Binder design trials against nicotinamide-nucleotide amidase

Target, nicotinamide-nucleotide amidase from Bacillota: MKEEIVDFLLNKKMHITTVESCTGGMLASEIVSVPGASEVFNEGYVTYSAEAKERIVGVSHETIEKYNVVSENVAAEMAKGGAKISGADIAVSITGLAGPSGGTEYIPVGTVCIGIYFDGNIYTERYIFGGYREKIRRSAVEKAFLMLKNILGI

Starting binder: GDAERAKRRKKRAAKLIRQIQQFQQENDDLSVEEDDFFQNLMVRLVDFMEAGEGADPATYYRLKEKYEELKAEIEERQRRRRQ

Folding the sequences together gives this model.
Amino acid sequence: MKEEIVDFLLNKKMHITTVESCTGGMLASEIVSVPGASEVFNEGYVTYSAEAKERIVGVSHETIEKYNVVSENVAAEMAKGGAKISGADIAVSITGLAGPSGGTEYIPVGTVCIGIYFDGNIYTERYIFGGYREKIRRSAVEKAFLMLKNILGI
Amino acid sequence: GDAERAKRRKKRAAKLIRQIQQFQQENDDLSVEEDDFFQNLMVRLVDFMEAGEGADPATYYRLKEKYEELKAEIEERQRRRRQ
């Protein structure tokens, strides 16, 4: 999937950025692992704390308070903010609970929200992944690529 | 009343989510498709909980049946591998 995405971006002369929380840079790492990535990827952001999301990519404090940092609403603002700051054509955001602790009744461990900004639109999805921390983080990256591939039509 | 029934439905759904997560943790040989199926069930269970009094009670039982069916298939596969 990552190779198809990078090839698409190369052909379209487009740039992608990332705004990651629980994945800690794994999404960016997968992108840069593809030959030619330097032509389509200039920067990614790791906004691991709520404060960093507010300060770096402009997530509203009110949105975090109202919806939780692990929400489609926050993922949407992370993606929009990342696109704005970087100037990229596409931004992919990930915020979630990789565990093993921190879950609630409505936001159990494994909950991950993914946002994508593209062509003036914002897309979001919510997933609840199983397994331990590392599998949850990997699952989030894989779903981010699948979601992006679907949005791009490839 | 309606509020009490909705509370019991929510409690059952939350318990099922924990059961699914425990099964995934105890079974490290799940396929990508099996994991995706379980994650989808858990999302639908959270949606069911969020619907509260507006939830269709049959939704819980359909989701539980889907879980039990896939669980049984996985357990059968694991029994064969132990042969």
């Amino acid at each position: 999937m990552k190779e198809e995405i990078v090839d698409f971006l190369l052909n379209k002369k487009m740039h992608i950025t990332t705004v990651e929380s629980c994945t800690g840079g794994m999404l960016a790492s997968e992108i840069v692992s593809v030959p030619g990535a330097s032509e389509v990827f200039n920067e990614g952001y790791v906004t691991y704390s709520a404060e960093a999301k507010e300060r770096i990519v402009g997530v509203s404090h009110e949105t975090i308070e109202k919806y939780n940092v692990v929400s489609e609403n926050v993922a949407a603002e992370m993606a929009k903010g990342g696109a704005k700051i970087s100037g990229a054509d596409i931004a992919v955001s990930i915020t979630g609970l990789a565990g093993p602790s921190g879950g609630t009744e409505y936001i159990p461990v494994g909950t991950v929200c993914i946002g994508i900004y593209f062509d003036g639109n914002i897309y979001t999805e919510r997933y609840i992944f199983g397994g331990y921390r590392e599998k949850i983080r990997r699952s989030a990256v894989e779903k981010a690529f699948l979601m992006l591939k679907n949005i791009l039509g490839i | 009343g309606d509020a009490e029934r909705a509370k019991r439905r929510k409690k059952r759904a939350a318990k099922l989510i924990r059961q699914i997560q425990q099964f995934q943790q105890e079974n490290d040989d799940l396929s990508v498709e099996e994991d995706d199926f379980f994650q989808n069930l858990m999302v639908r269970l959270v949606d069911f909980m969020e619907a509260g009094e507006g939830a269709d009670p049959a939704t819980y039982y359909r989701l539980k049946e889907k879980y039990e069916e896939l669980k049984a298939e996985i357990e059968e596969r694991q029994r064969r591998r132990r042969q």

All structures and outcomes here were predicted by computation, not measured in an assay.

Trial 1. The starting binder received Q24→M in helix 1, where the glutamine lay against target G130. The edit was expected to reduce affinity and was dropped. Methionine still touched G130, but binder Q39 traded its hydrogen bond to the target I128 backbone for packing against that residue, which may explain the loss.

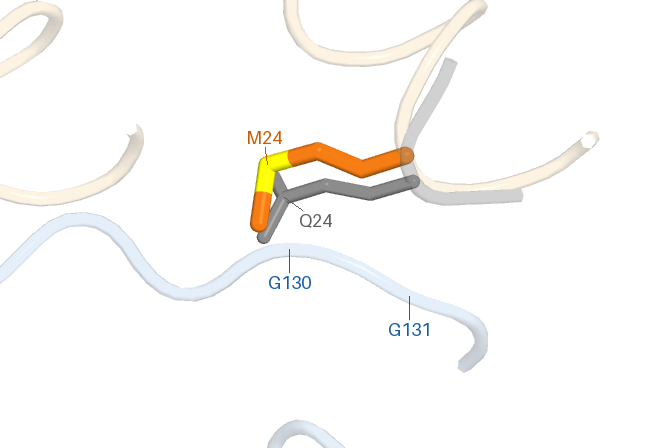
Q24→M beside target G130 and G131, with the old side chain gray, the new one orange and target residues blue. Throughout, dashed lines are the polar contacts of just the one model drawn; a bond that most other predictions lack is treated as absent in the text.

Trial 2. M49→Y replaced a helix 2 methionine that rested on target E105 and Y106. The modelled interaction got much weaker. The variant could not be placed reliably on the target, perhaps because a rigid ring fitted poorly where a flexible chain had been.

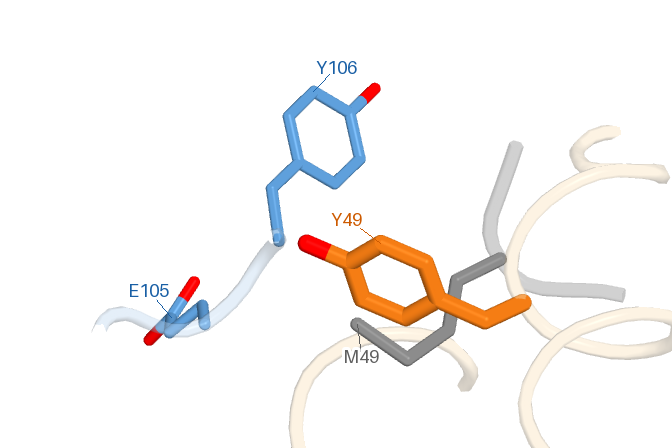
M49→Y near target E105 and Y106.

Trial 3. M49→A shortened the same side chain, which had reached target E105 and Y106. This was a far poorer predicted binder. Alanine made no lasting contact, and although binder Q39 gained packing against target I128, position 49 apparently needed methionine's reach.

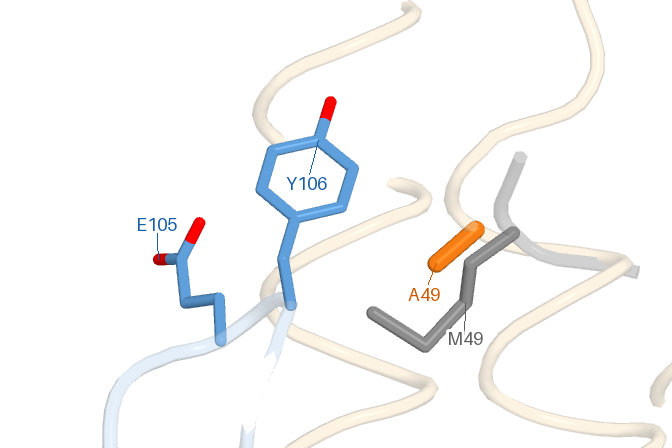
M49→A near target E105 and Y106.

Trial 4. D36→E and V43→E were combined in helix 2. D36 had formed a salt bridge with target K143, and V43 had sat against target Y127 and I128. The pair was predicted to bind much more weakly, and no dependable complex emerged. A carboxylate on that hydrophobic patch, a lengthened acid at 36, or both could have been responsible.

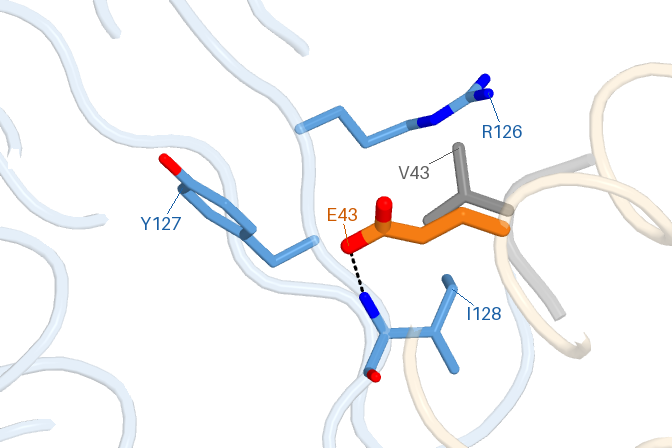
V43→E with target R126, Y127 and I128.

Trial 5. D35→A removed the helix 2 acid paired with target K135, while V46→I enlarged a valine touching target P108 and I128. Expected affinity fell sharply. The binding geometry was uncertain, and the cost of the lost charge could not be separated from possible crowding by isoleucine.

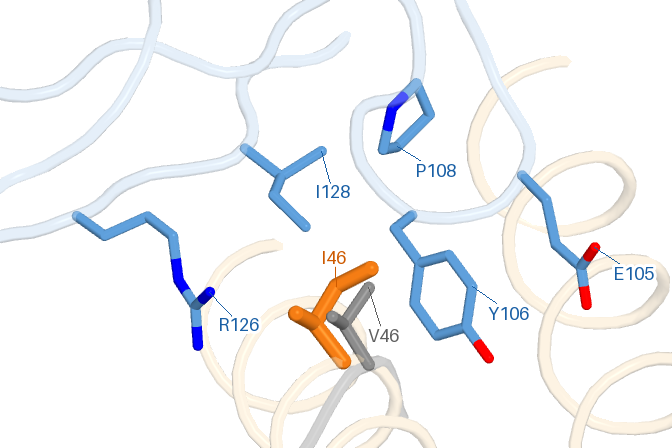
V46→I among target E105, Y106, P108, R126 and I128.

Trial 6. D35→L alone replaced the aspartate that bridged to target K135. The modelled interaction became far weaker, with no well-defined placement of the binder. Leucine cannot pair with lysine, so the loss suggested that this salt bridge mattered.

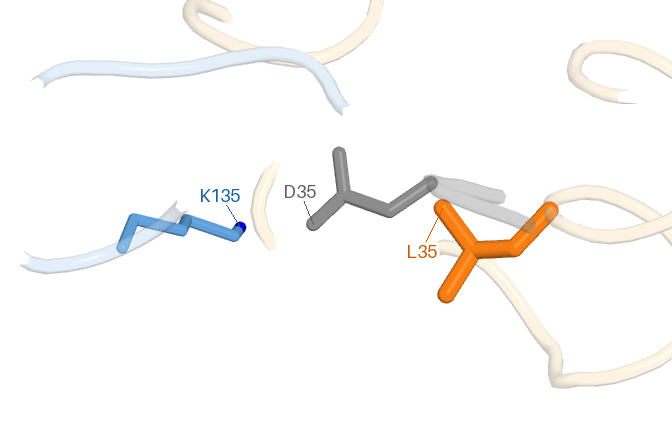
D35→L beside target K135.

Trial 7. V43→F put an aromatic ring where valine had met target Y127 and I128. The result was a much poorer predicted binder whose position on the target was unclear. Phenylalanine, like the earlier glutamate, may have been too large for a site suited to a compact hydrophobic residue.

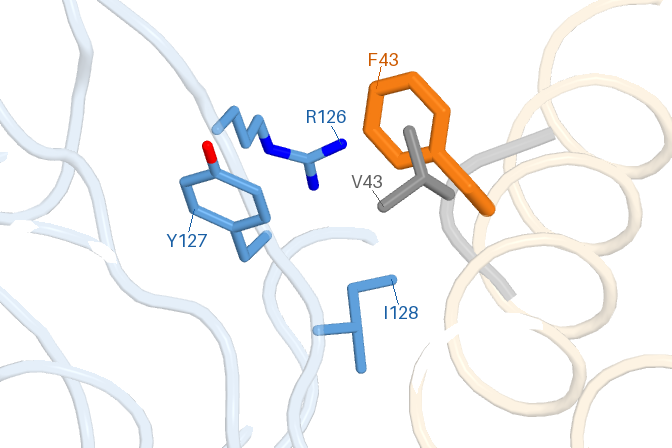
V43→F with target R126, Y127 and I128.

Trial 8. Q21→M and D36→S changed a helix 1 glutamine hydrogen-bonded to the target V109 backbone and the aspartate paired with target K143. Together they were expected to reduce affinity greatly. No trustworthy arrangement was found. Methionine lacks the amide and serine the charge, so either loss could have contributed.

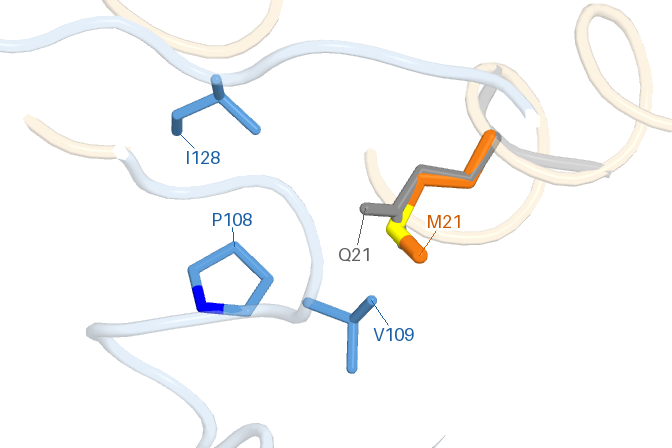
Q21→M, overlaid on the earlier design's pose, near target P108, V109 and I128.

Trial 9. K10→I came with D36→Q. In helix 1, K10 had lain along target E105 and Y106, hydrogen-bonding to the latter; D36 had paired with target K143. Predicted binding was far weaker, and the new contacts could not be established. Both edits removed a charge near an opposite one on the target, a plausible cost in each case.

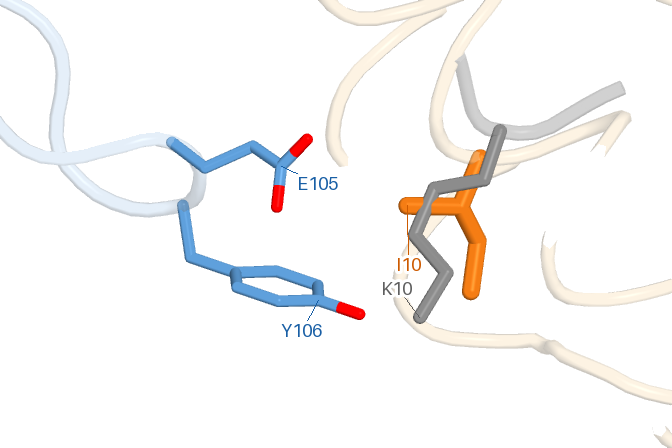
K10→I beside target E105 and Y106.

Trial 10. D36→I by itself replaced the salt-bridge partner of target K143. The modelled interaction weakened greatly, leaving the starting binder as the running best. The complex was poorly defined, but the result suggested that K143 favored an acid over a branched hydrophobic neighbor.

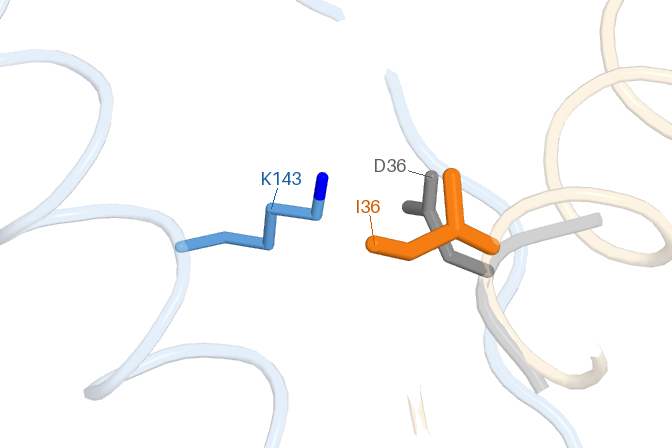
D36→I beside target K143.

Trial 11. M42→K changed a helix 2 methionine that leaned on target I128. The variant was predicted to bind much more tightly and became the running best. Lysine kept that packing and added hydrogen bonds to the backbone of target I128 and F129. Its hydrocarbon stem probably stood in for methionine while its amino group satisfied exposed carbonyl oxygens.

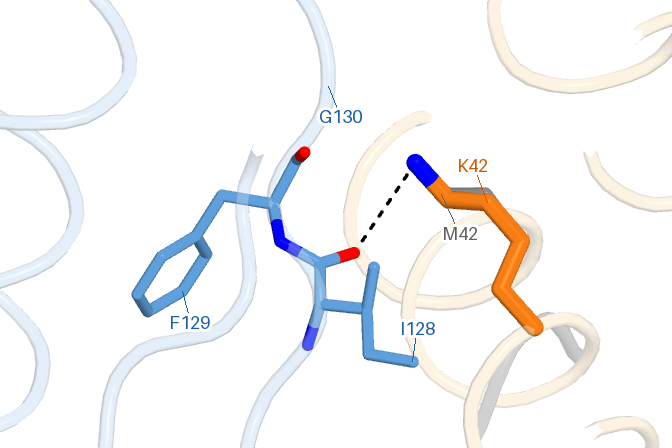
M42→K with target I128, F129 and G130.

Trial 12. K10→R and Q25→I were added to helix 1 of the K42 design. There, K10 formed a salt bridge with target E105 and touched Y106, while Q25 lay against target G131 and Y132. The pair was expected to enhance affinity, and both edits joined the running best. The new residues kept the same partners, so the contacts did not explain the gain or show which edit supplied it.

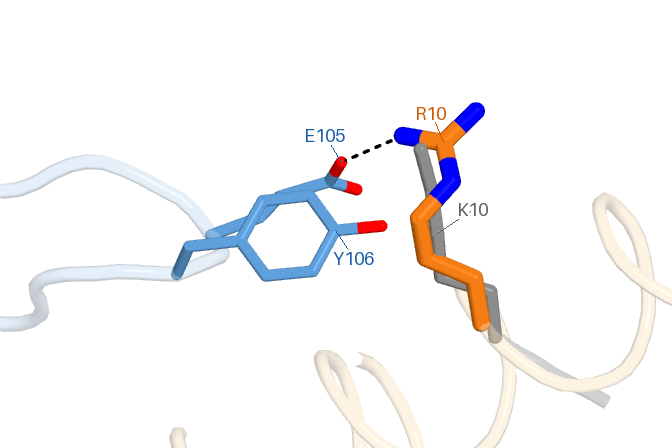
K10→R beside target E105 and Y106.

Trial 13. Q24→S and Q39→L were made together. Q24 had touched target G130; Q39, in helix 2, had packed against target Y127, I128 and F129 and hydrogen-bonded to the I128 backbone. This was a far poorer predicted binder than the running best, with no reliable docked structure. Leucine's side chain cannot make that hydrogen bond, a likely cost, though serine may have contributed.

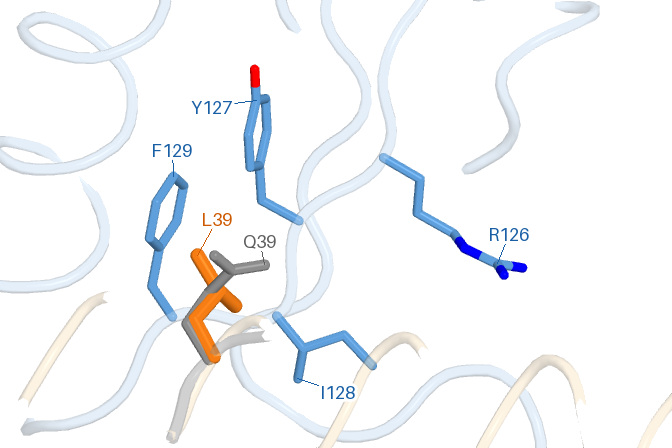
Q39→L, overlaid on the earlier design's pose, with target R126, Y127, I128 and F129.

Trial 14. Q24→S was paired with D35→E, altering the glutamine on target G130 and the aspartate bridging to target K135. The modelled interaction got weaker. Both contacts survived, but binder Q39 stopped packing against target I128, and binder K42 lost its hydrogen bond to the target F129 backbone. The altered side-chain lengths may have shifted the binder. The smaller loss than in trial 13 also hinted that Q39→L had been costly there.

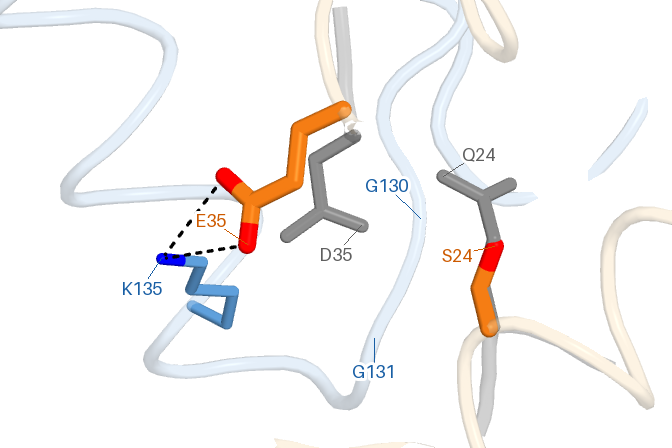
Q24→S and D35→E with target G130, G131 and K135.

Trial 15. D36→I again replaced the partner of target K143, now in the binder carrying R10, I25 and K42. It was expected to reduce affinity sharply. Isoleucine found no stable partner, and binder Q39 lost both its packing against target Y127 and its hydrogen bond to the I128 backbone. The salt bridge may therefore have helped seat helix 2 along the target strand.

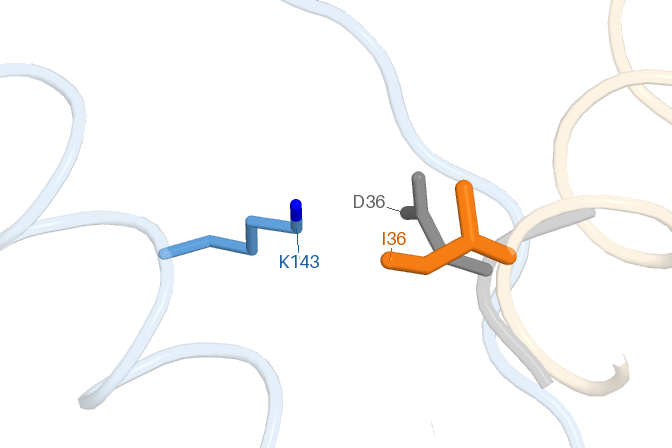
D36→I next to target K143.

Trial 16. E75→L changed a helix 3 glutamate that had no persistent contact with the target. Predicted affinity stayed about the same, and the edit was not kept. Leucine did not engage the target either, presumably because the position lay outside the interface.

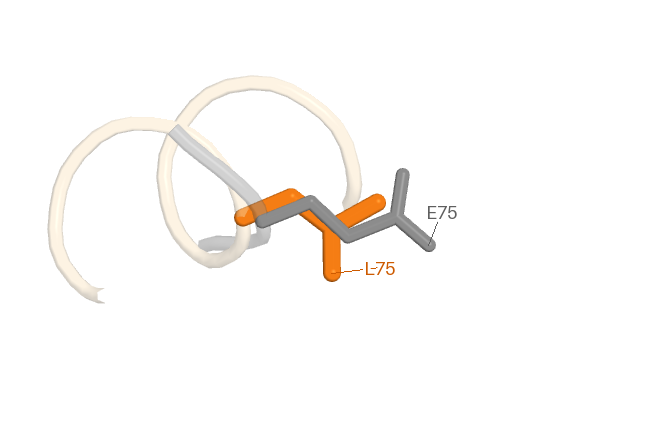
E75→L, with no target residue close enough to draw.

The overall best carried K10→R, Q25→I and M42→K and was a far better predicted binder than the start, with a confidently modelled interface.

Final binder: GDAERAKRRRKRAAKLIRQIQQFQIENDDLSVEEDDFFQNLKVRLVDFMEAGEGADPATYYRLKEKYEELKAEIEERQRRRRQ

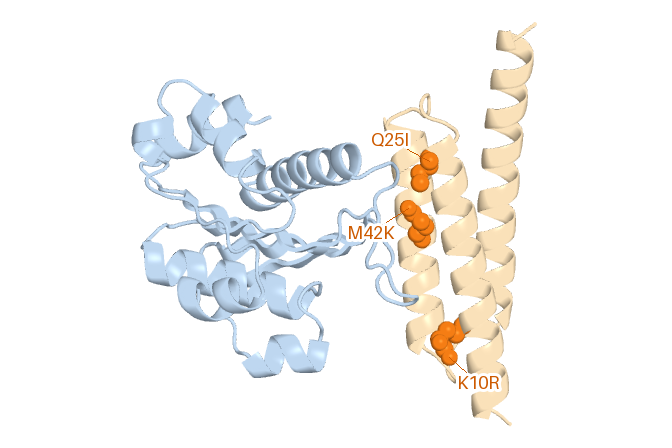
The final complex, with the target pale blue, the binder pale orange and side chains that differ from the start as orange spheres.

The predictions favored a binder that combined packing with backbone hydrogen bonds along target Y127 to F129. Binder Q39 and K42 did both, and lysine at 42 gave the clearest gain. Compact valines at binder 43 and 46 covered target I128, while flexible binder M49 reached target E105 and Y106. Aspartates were preferred at binder 35 and 36, facing target K135 and K143; binder D47 and E50 paired with target R126 but were never varied. In helix 1, the favored set was R10 against target E105 and Y106, glutamines at 21 and 24 against target V109 and G130, and I25 against target G131 and Y132.

The predictions argued against hydrophobic replacements for the aspartates at 35 and 36, an aromatic ring at 43, tyrosine or alanine at 49, and methionine at 24. Edits at 21, 39 and 46 also accompanied large predicted losses, but only in pairs, so their individual costs remained uncertain.